The target is the flagellar assembly factor FliW from Candidatus Paracaedibacteraceae, or possibly one domain of it. Its site combines largely hydrophobic strands with flanking loops and several charged side chains.

Target sequence: MNCETLSIPMTNPHLSERRVIMPQGIIGFGDIQHYTLTPLVLGEGTGLFWELQSVEDMDTSFILMSLPRLKIGETTISDLDFAAAIKHLGINPGDVETYLIISIEMDARGEKTVTANIRAPFVFHSASNRGWQVVLSDPKYPMAQVI

Starting design, a helical minibinder of 72 residues: MTEEEKDIRRMLKRFMKFYRDNGIEPPKNPNIIVDFLLFILSHKSNDSPEEKEKLRKLMIRILKEILEEEEQ

Here is the predicted structure of the unmutated complex.
Amino acid sequence: MNCETLSIPMTNPHLSERRVIMPQGIIGFGDIQHYTLTPLVLGEGTGLFWELQSVEDMDTSFILMSLPRLKIGETTISDLDFAAAIKHLGINPGDVETYLIISIEMDARGEKTVTANIRAPFVFHSASNRGWQVVLSDPKYPMAQVI
Amino acid sequence: MTEEEKDIRRMLKRFMKFYRDNGIEPPKNPNIIVDFLLFILSHKSNDSPEEKEKLRKLMIRILKEILEEEEQ
Repeated sequence: MNCETLSIPMTNPHLSERRVIMPQGIIGFGDIQHYTLTPLVLGEGTGLFWELQSVEDMDTSFILMSLPRLKIGETTISDLDFAAAIKHLGINPGDVETYLIISIEMDARGEKTVTANIRAPFVFHSASNRGWQVVLSDPKYPMAQVI
Repeated sequence: MTEEEKDIRRMLKRFMKFYRDNGIEPPKNPNIIVDFLLFILSHKSNDSPEEKEKLRKLMIRILKEILEEEEQ
């Protein structure tokens, strides 16, 4: 292997960066409202993973996975699962982009795993540059689905 | 194989399966996959650059072994 630390930057300023205003913030970070949303470069798969970076606090950021329709583990999930929650915001579900927040979790053995929060997706209304984290009420939607 | 290597191997196989299950051709260059996962794993970590590079090299070696096994 060559000596390079990273072969490609994880964020690329030449890719379309989007501004995001979250009036209610992310759960646990409700007083942080201004973010940037930037795609992560992953070879030919650009557009699947994104970074939501606070412009108010450099230490606050989230990794997102775009969700048109995906199989995650044994679960198939799509933006249709969120339609009722999105309508509650007063927004047509067809007008938003839906993302899952990716986390690192420790399993029972102490091993790190990559999980997706299906229970509380991030939705982005690009026409207004506004985003919300919506919470699904049905307990069948896990908060930490292992990828 | 060490326990750390076994853990890394399981994580890499799961991530590759995720790509396959969604009809997404994974990058053929293992560096790209590893750099992405290392970014996630290190997201709020204070690991030194030396520690990150050691992990990166280990992940690349293991991913290459996985890809060779899948071609059989």

All structures and binding effects described here are inferred by computation, not observed.

The first mutant combines M11Q, F18Y, I33L and F39G. Binder Phe18 rests on target Met65 and Ile147, and binder Phe39 on target Met10, Leu40 and Ile63; the other two make marginal contact. By the model's reckoning, this is a weaker binder than the starting design, which remains the working design. No reliable pose emerges. Losing the Phe39 ring may contribute, but no substitution is isolated.

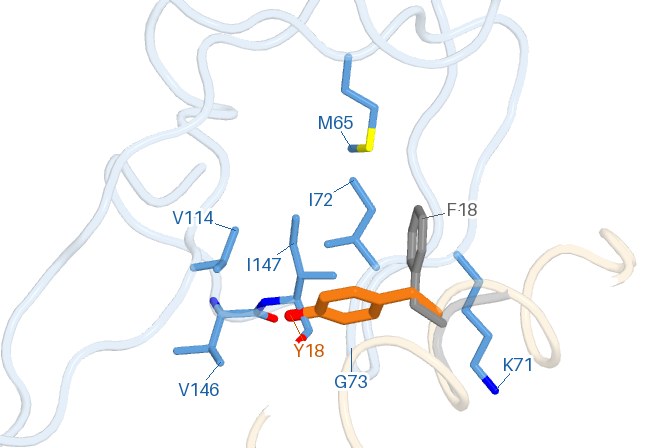
F18Y overlaid on the earlier pose, with the old side chain gray, the new one orange, and target residues including Met65 and Ile147 blue. These views use one predicted model apiece and draw its polar contacts as dashes; the text counts only contacts that most of the models share.

D35G removes a helix 2 side chain that lies against target Leu6. With it installed, the binder is predicted to be roughly equivalent, and Asp35 stays. The pose shifts and Gly35 grazes target Leu42; contacts gained elsewhere may offset those lost.

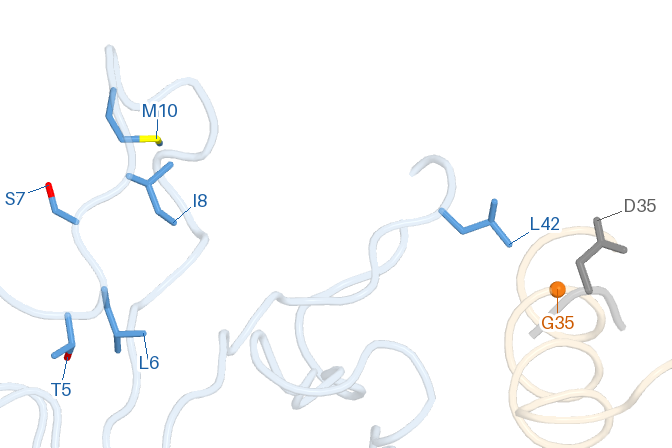
D35G near target Leu6, Ile8 and Leu42.

R10Y, F15Y, F18Y and K64R come together. Binder Arg10 pairs with target Glu111, the two phenylalanines meet target Phe49, Met65 and Ile147, and binder Lys64 has no steady partner. Checked in silico, the mutant looks like a large downgrade and cannot be placed confidently. New hydroxyls on a nonpolar surface and the missing salt bridge are both plausible costs.

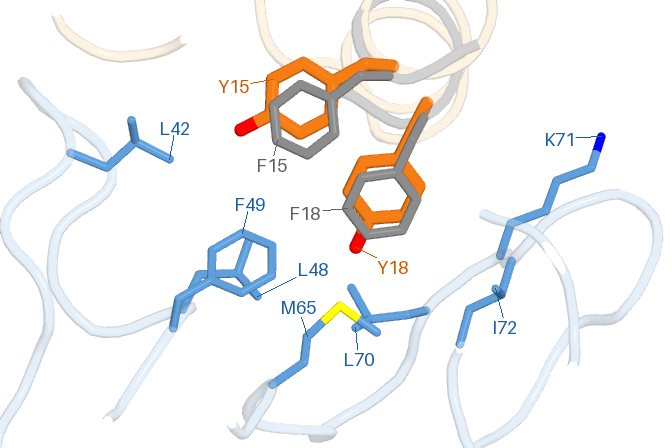
F18Y and F15Y overlaid on the earlier pose, near target Phe49 and Met65.

The next mutant carries R14Y, D35R, L41I and E53Q. Binder Arg14 lies on target Val146 and Ile147, and binder Asp35 on target Leu6; the others scarcely reach the target. The model reckons this a far weaker binder. Its placement is uncertain, so contacts cannot identify the cause.

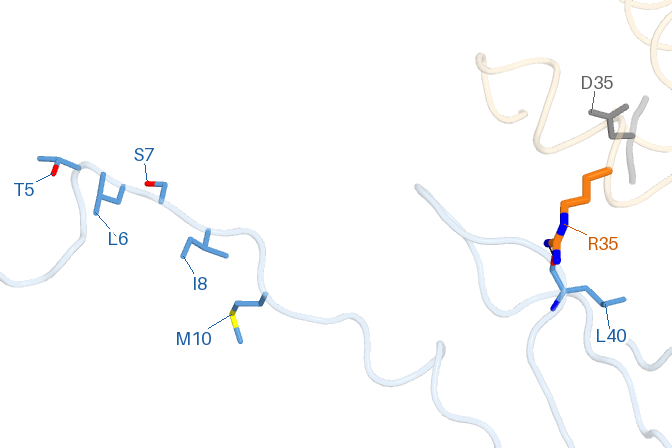
D35R near target Leu6, Met10 and Leu40.

F18L replaces the helix 1 ring that contacts target Met65 and Ile147. With leucine installed, the binder is expected to prove far superior, and it becomes the working design. Leu18 nestles among target Leu48, Phe49, Met65 and Leu70, suggesting that a smaller, branched side chain fits this hydrophobic patch better than a flat ring.

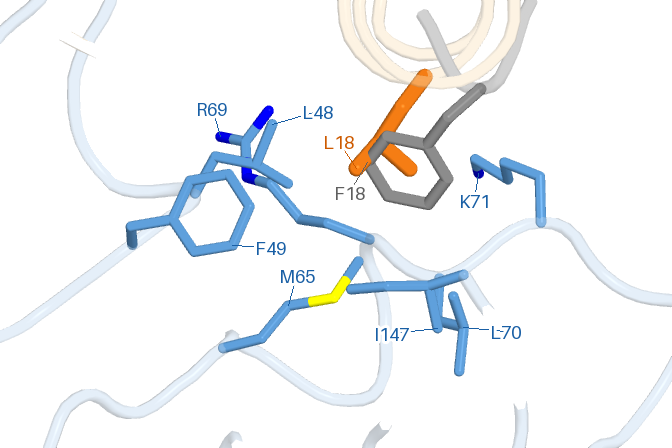
F18L among target Leu48, Phe49, Met65 and Leu70.

I40Y enlarges a helix 2 residue that now touches target Phe49. In silico, this looks like a substantial downgrade. Tyr40 meets target Ile63 in a shifted pose, perhaps because the bulky phenol cannot occupy the isoleucine's space.

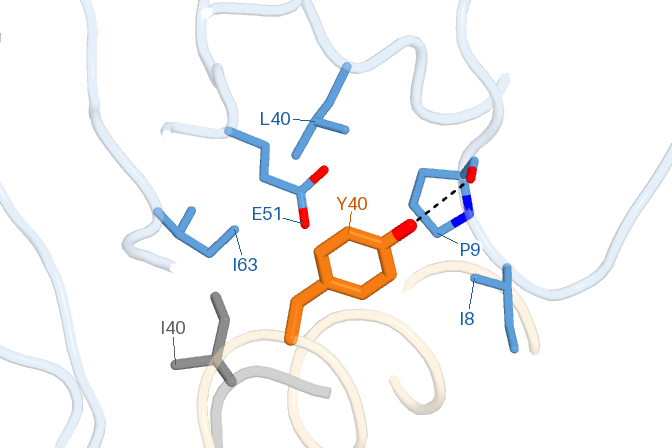
I40Y near target Leu40 and Ile63, with the old binder overlaid on the new pose.

D21Y changes a helix 1 aspartate lying against target Lys71. By the model's estimate, the mutant binds far more weakly than the working design. No dependable pose results; removing a negative charge beside the lysine is one possible cause.

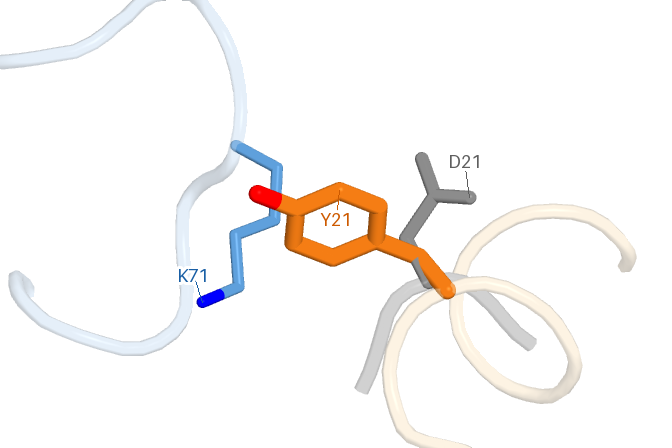
D21Y overlaid on the earlier pose, beside target Lys71.

D7P, M11I, R14K and D47N are combined. Binder Asp7 and Asp47 form salt bridges with target Arg109 and Lys112, respectively, while binder Met11 grazes that lysine and Arg14 contacts target Ile147. With these installed, the binder is predicted to be far inferior, and its pose is unresolved. Both acidic partners disappear and proline may disturb helix 1, but the effects cannot be separated.

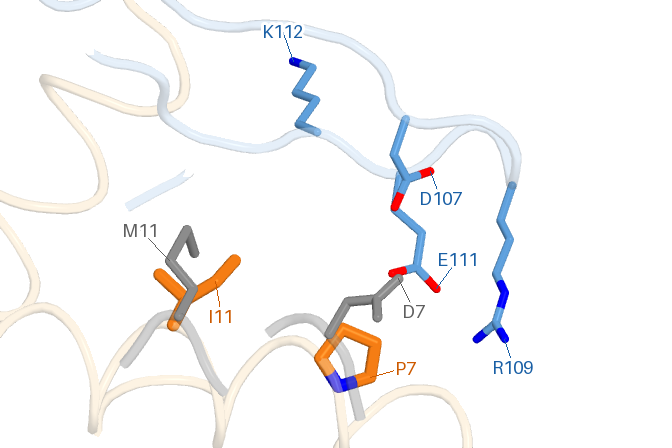
D7P and M11I near target Arg109, Glu111 and Lys112.

F15L alters a helix 1 ring now resting on target Leu42. The computational check indicates a large downgrade, with no trustworthy pose. The exchange favored at binder position 18 does not transfer here, possibly because this position needs the ring's larger surface.

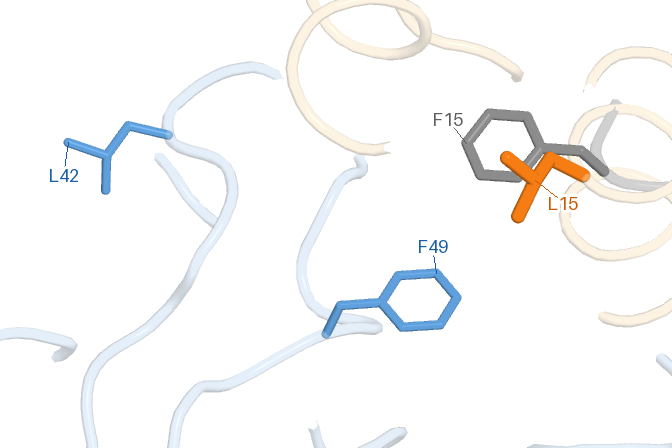
F15L near target Leu42 and Phe49.

Another mutant joins E3L, D7Q, R14I and L41A. Binder Glu3 brushes target Arg109, with which binder Asp7 forms a salt bridge. Binder Arg14 touches target Ile147, and the binder's Leu41 backbone hydrogen-bonds to target Lys112. The model judges it a much weaker binder and finds no convincing placement. Reduced charge complementarity near Arg109 may be part of the reason.

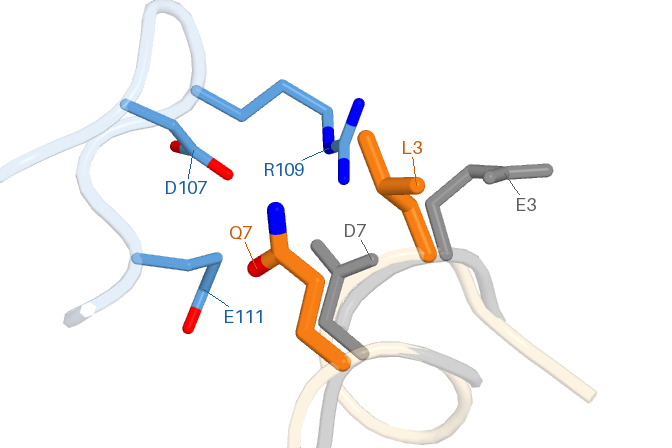
D7Q and E3L overlaid on the earlier pose, near target Asp107, Arg109 and Glu111.

L18N, Y19W, I33T and D47N follow. Binder Leu18 and Tyr19 share target Leu48 and Phe49, binder Ile33 skims target Leu42, and binder Asp47 pairs with target Lys112. With all four installed, the binder is expected to be inferior. In a different pose, Asn18 only grazes target Ile147, Trp19 meets target Leu70 and Ile147, and the other two lack steady contacts. A polar amide probably suits the hydrophobic patch poorly, though it is not tested alone.

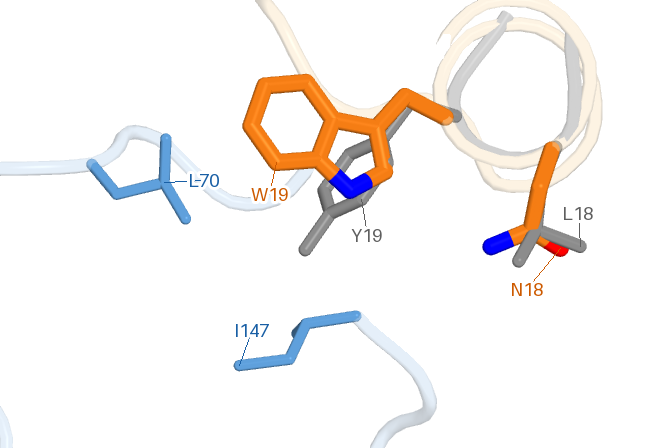
L18N and Y19W near target Leu70 and Ile147, with the old binder overlaid on the new pose.

D47F alone replaces the loop aspartate paired with target Lys112. Evaluated in silico, it looks like a marked downgrade. Phe47 still lies against the lysine, suggesting that packing cannot replace the salt bridge in this pose.

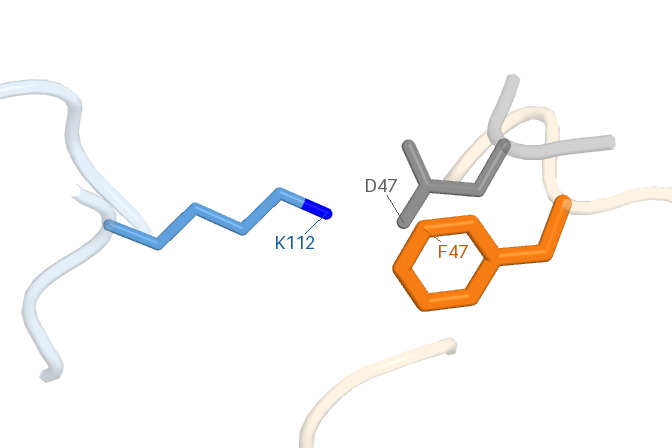
D47F beside target Lys112.

F36Q replaces a helix 2 ring that contacts target Leu40, Val41, Leu42 and Phe49. By the model's reckoning, it is a stronger binder, and it becomes the working design. The pose shifts: Gln36 keeps target Phe49 and hydrogen-bonds to the backbone of target Gly45, while binder Arg10 pairs with target Glu111. Glutamine may suit this boundary between nonpolar side chains and accessible loop backbone.

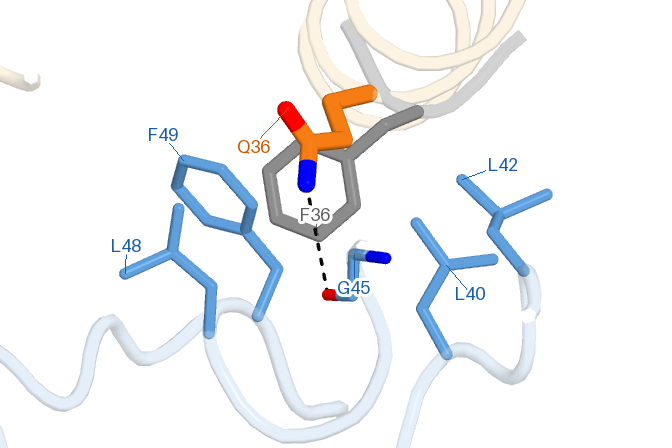
F36Q near target Gly45 and Phe49, with the old binder overlaid on the new pose.

M11I changes a helix 1 residue lightly touching target Lys112 and Val114. With isoleucine installed, the binder is predicted to prove far inferior. Binder Ile11 and Phe15 both gain packing against Val114, but binder Asn22 loses a hydrogen bond to the backbone of target Arg69. The contacts do not readily explain so large an effect.

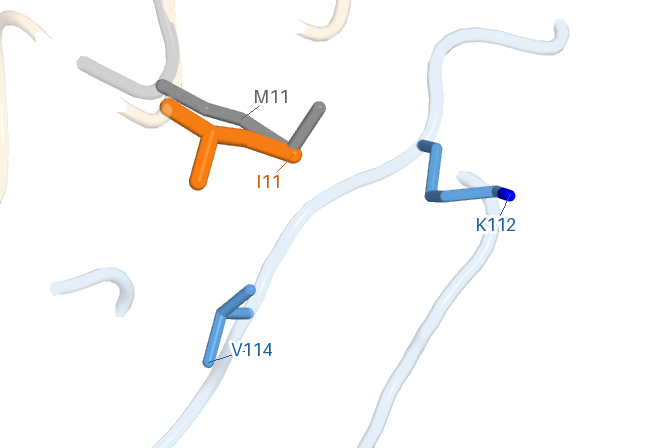
M11I near target Lys112 and Val114.

R10Y removes the helix 1 arginine paired with target Glu111. Checked in silico, it makes little difference, and Arg10 stays. Tyr10 finds no steady partner, so the salt bridge appears dispensable, or is offset by a new hydrogen bond from binder Arg14 to the backbone of target Val146.

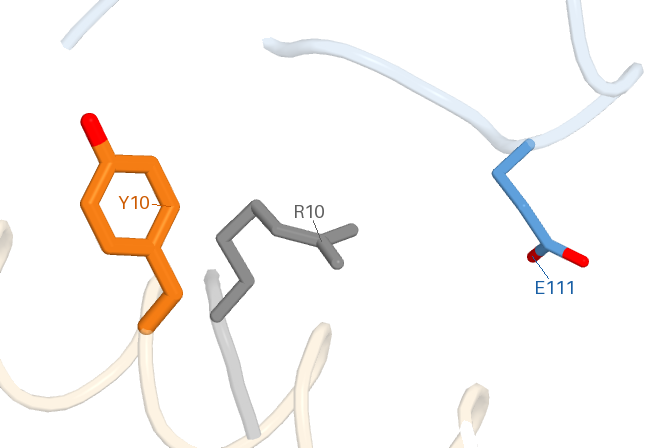
R10Y near target Glu111.

D7N, N22S, F39E and I60E are made together. Binder Asp7 sits against the like-charged target Glu111, and binder Asn22 hydrogen-bonds to the target backbone from Arg69 to Lys71. Binder Phe39 contacts target Leu40, Phe49, Trp50 and Ile63, whereas Ile60 in helix 3 has no steady contact. The model rates this a stronger binder, and all four are kept. Asn7 hydrogen-bonds to the backbone of target Lys112, while Ser22 meets target Pro68 and bonds through its own backbone to target Arg69. Glu39 retains target Leu40, and Glu60 remains unengaged. Relief of charge repulsion and new loop contacts from binder Tyr19 and Ile24 may help, but no single substitution can be credited.

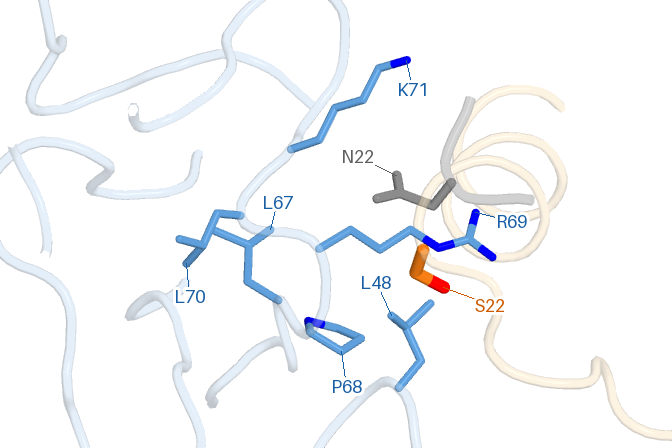
N22S near target Leu67, Pro68, Arg69 and Lys71.

The best design overall carries D7N, F18L, N22S, F36Q, F39E and I60E. It is predicted to bind far better than the start, with a confidently modelled interface.

Final sequence: MTEEEKNIRRMLKRFMKLYRDSGIEPPKNPNIIVDQLLEILSHKSNDSPEEKEKLRKLMERILKEILEEEEQ

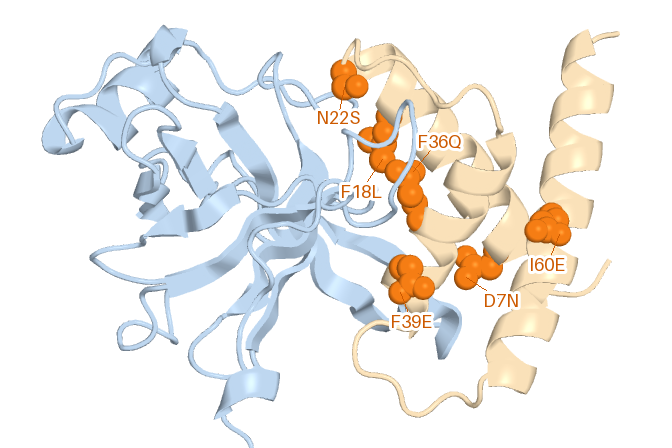
The final complex, with the target pale blue, the binder pale orange, and side chains that differ from the start as orange spheres.

The predictions favor a hydrophobic center with closely matched shapes. The binder supplies a ring at position 15 against target Phe49, leucine at 18 against target Met65, Ile72 and Ile147, and isoleucine at 40 against target Leu40, Phe49, Ile63 and Val114. Around this center they favor polar residues: glutamine at 36 and, as part of a group, Asn7, Ser22 and Glu39. Binder Tyr19 and His43 add hydrogen bonds to target Gly45 and Ser61, while Gln36 ends up packing against target Val41 and Phe49.

The predictions also favor retaining binder Met11, Asp21 and Asp47, and tolerate glycine at 35 or tyrosine at 10. They disfavor isoleucine at 11, leucine at 15, tyrosine at 21 or 40, and phenylalanine at 47, suggesting that fit at each position matters more to this target than added hydrophobic bulk.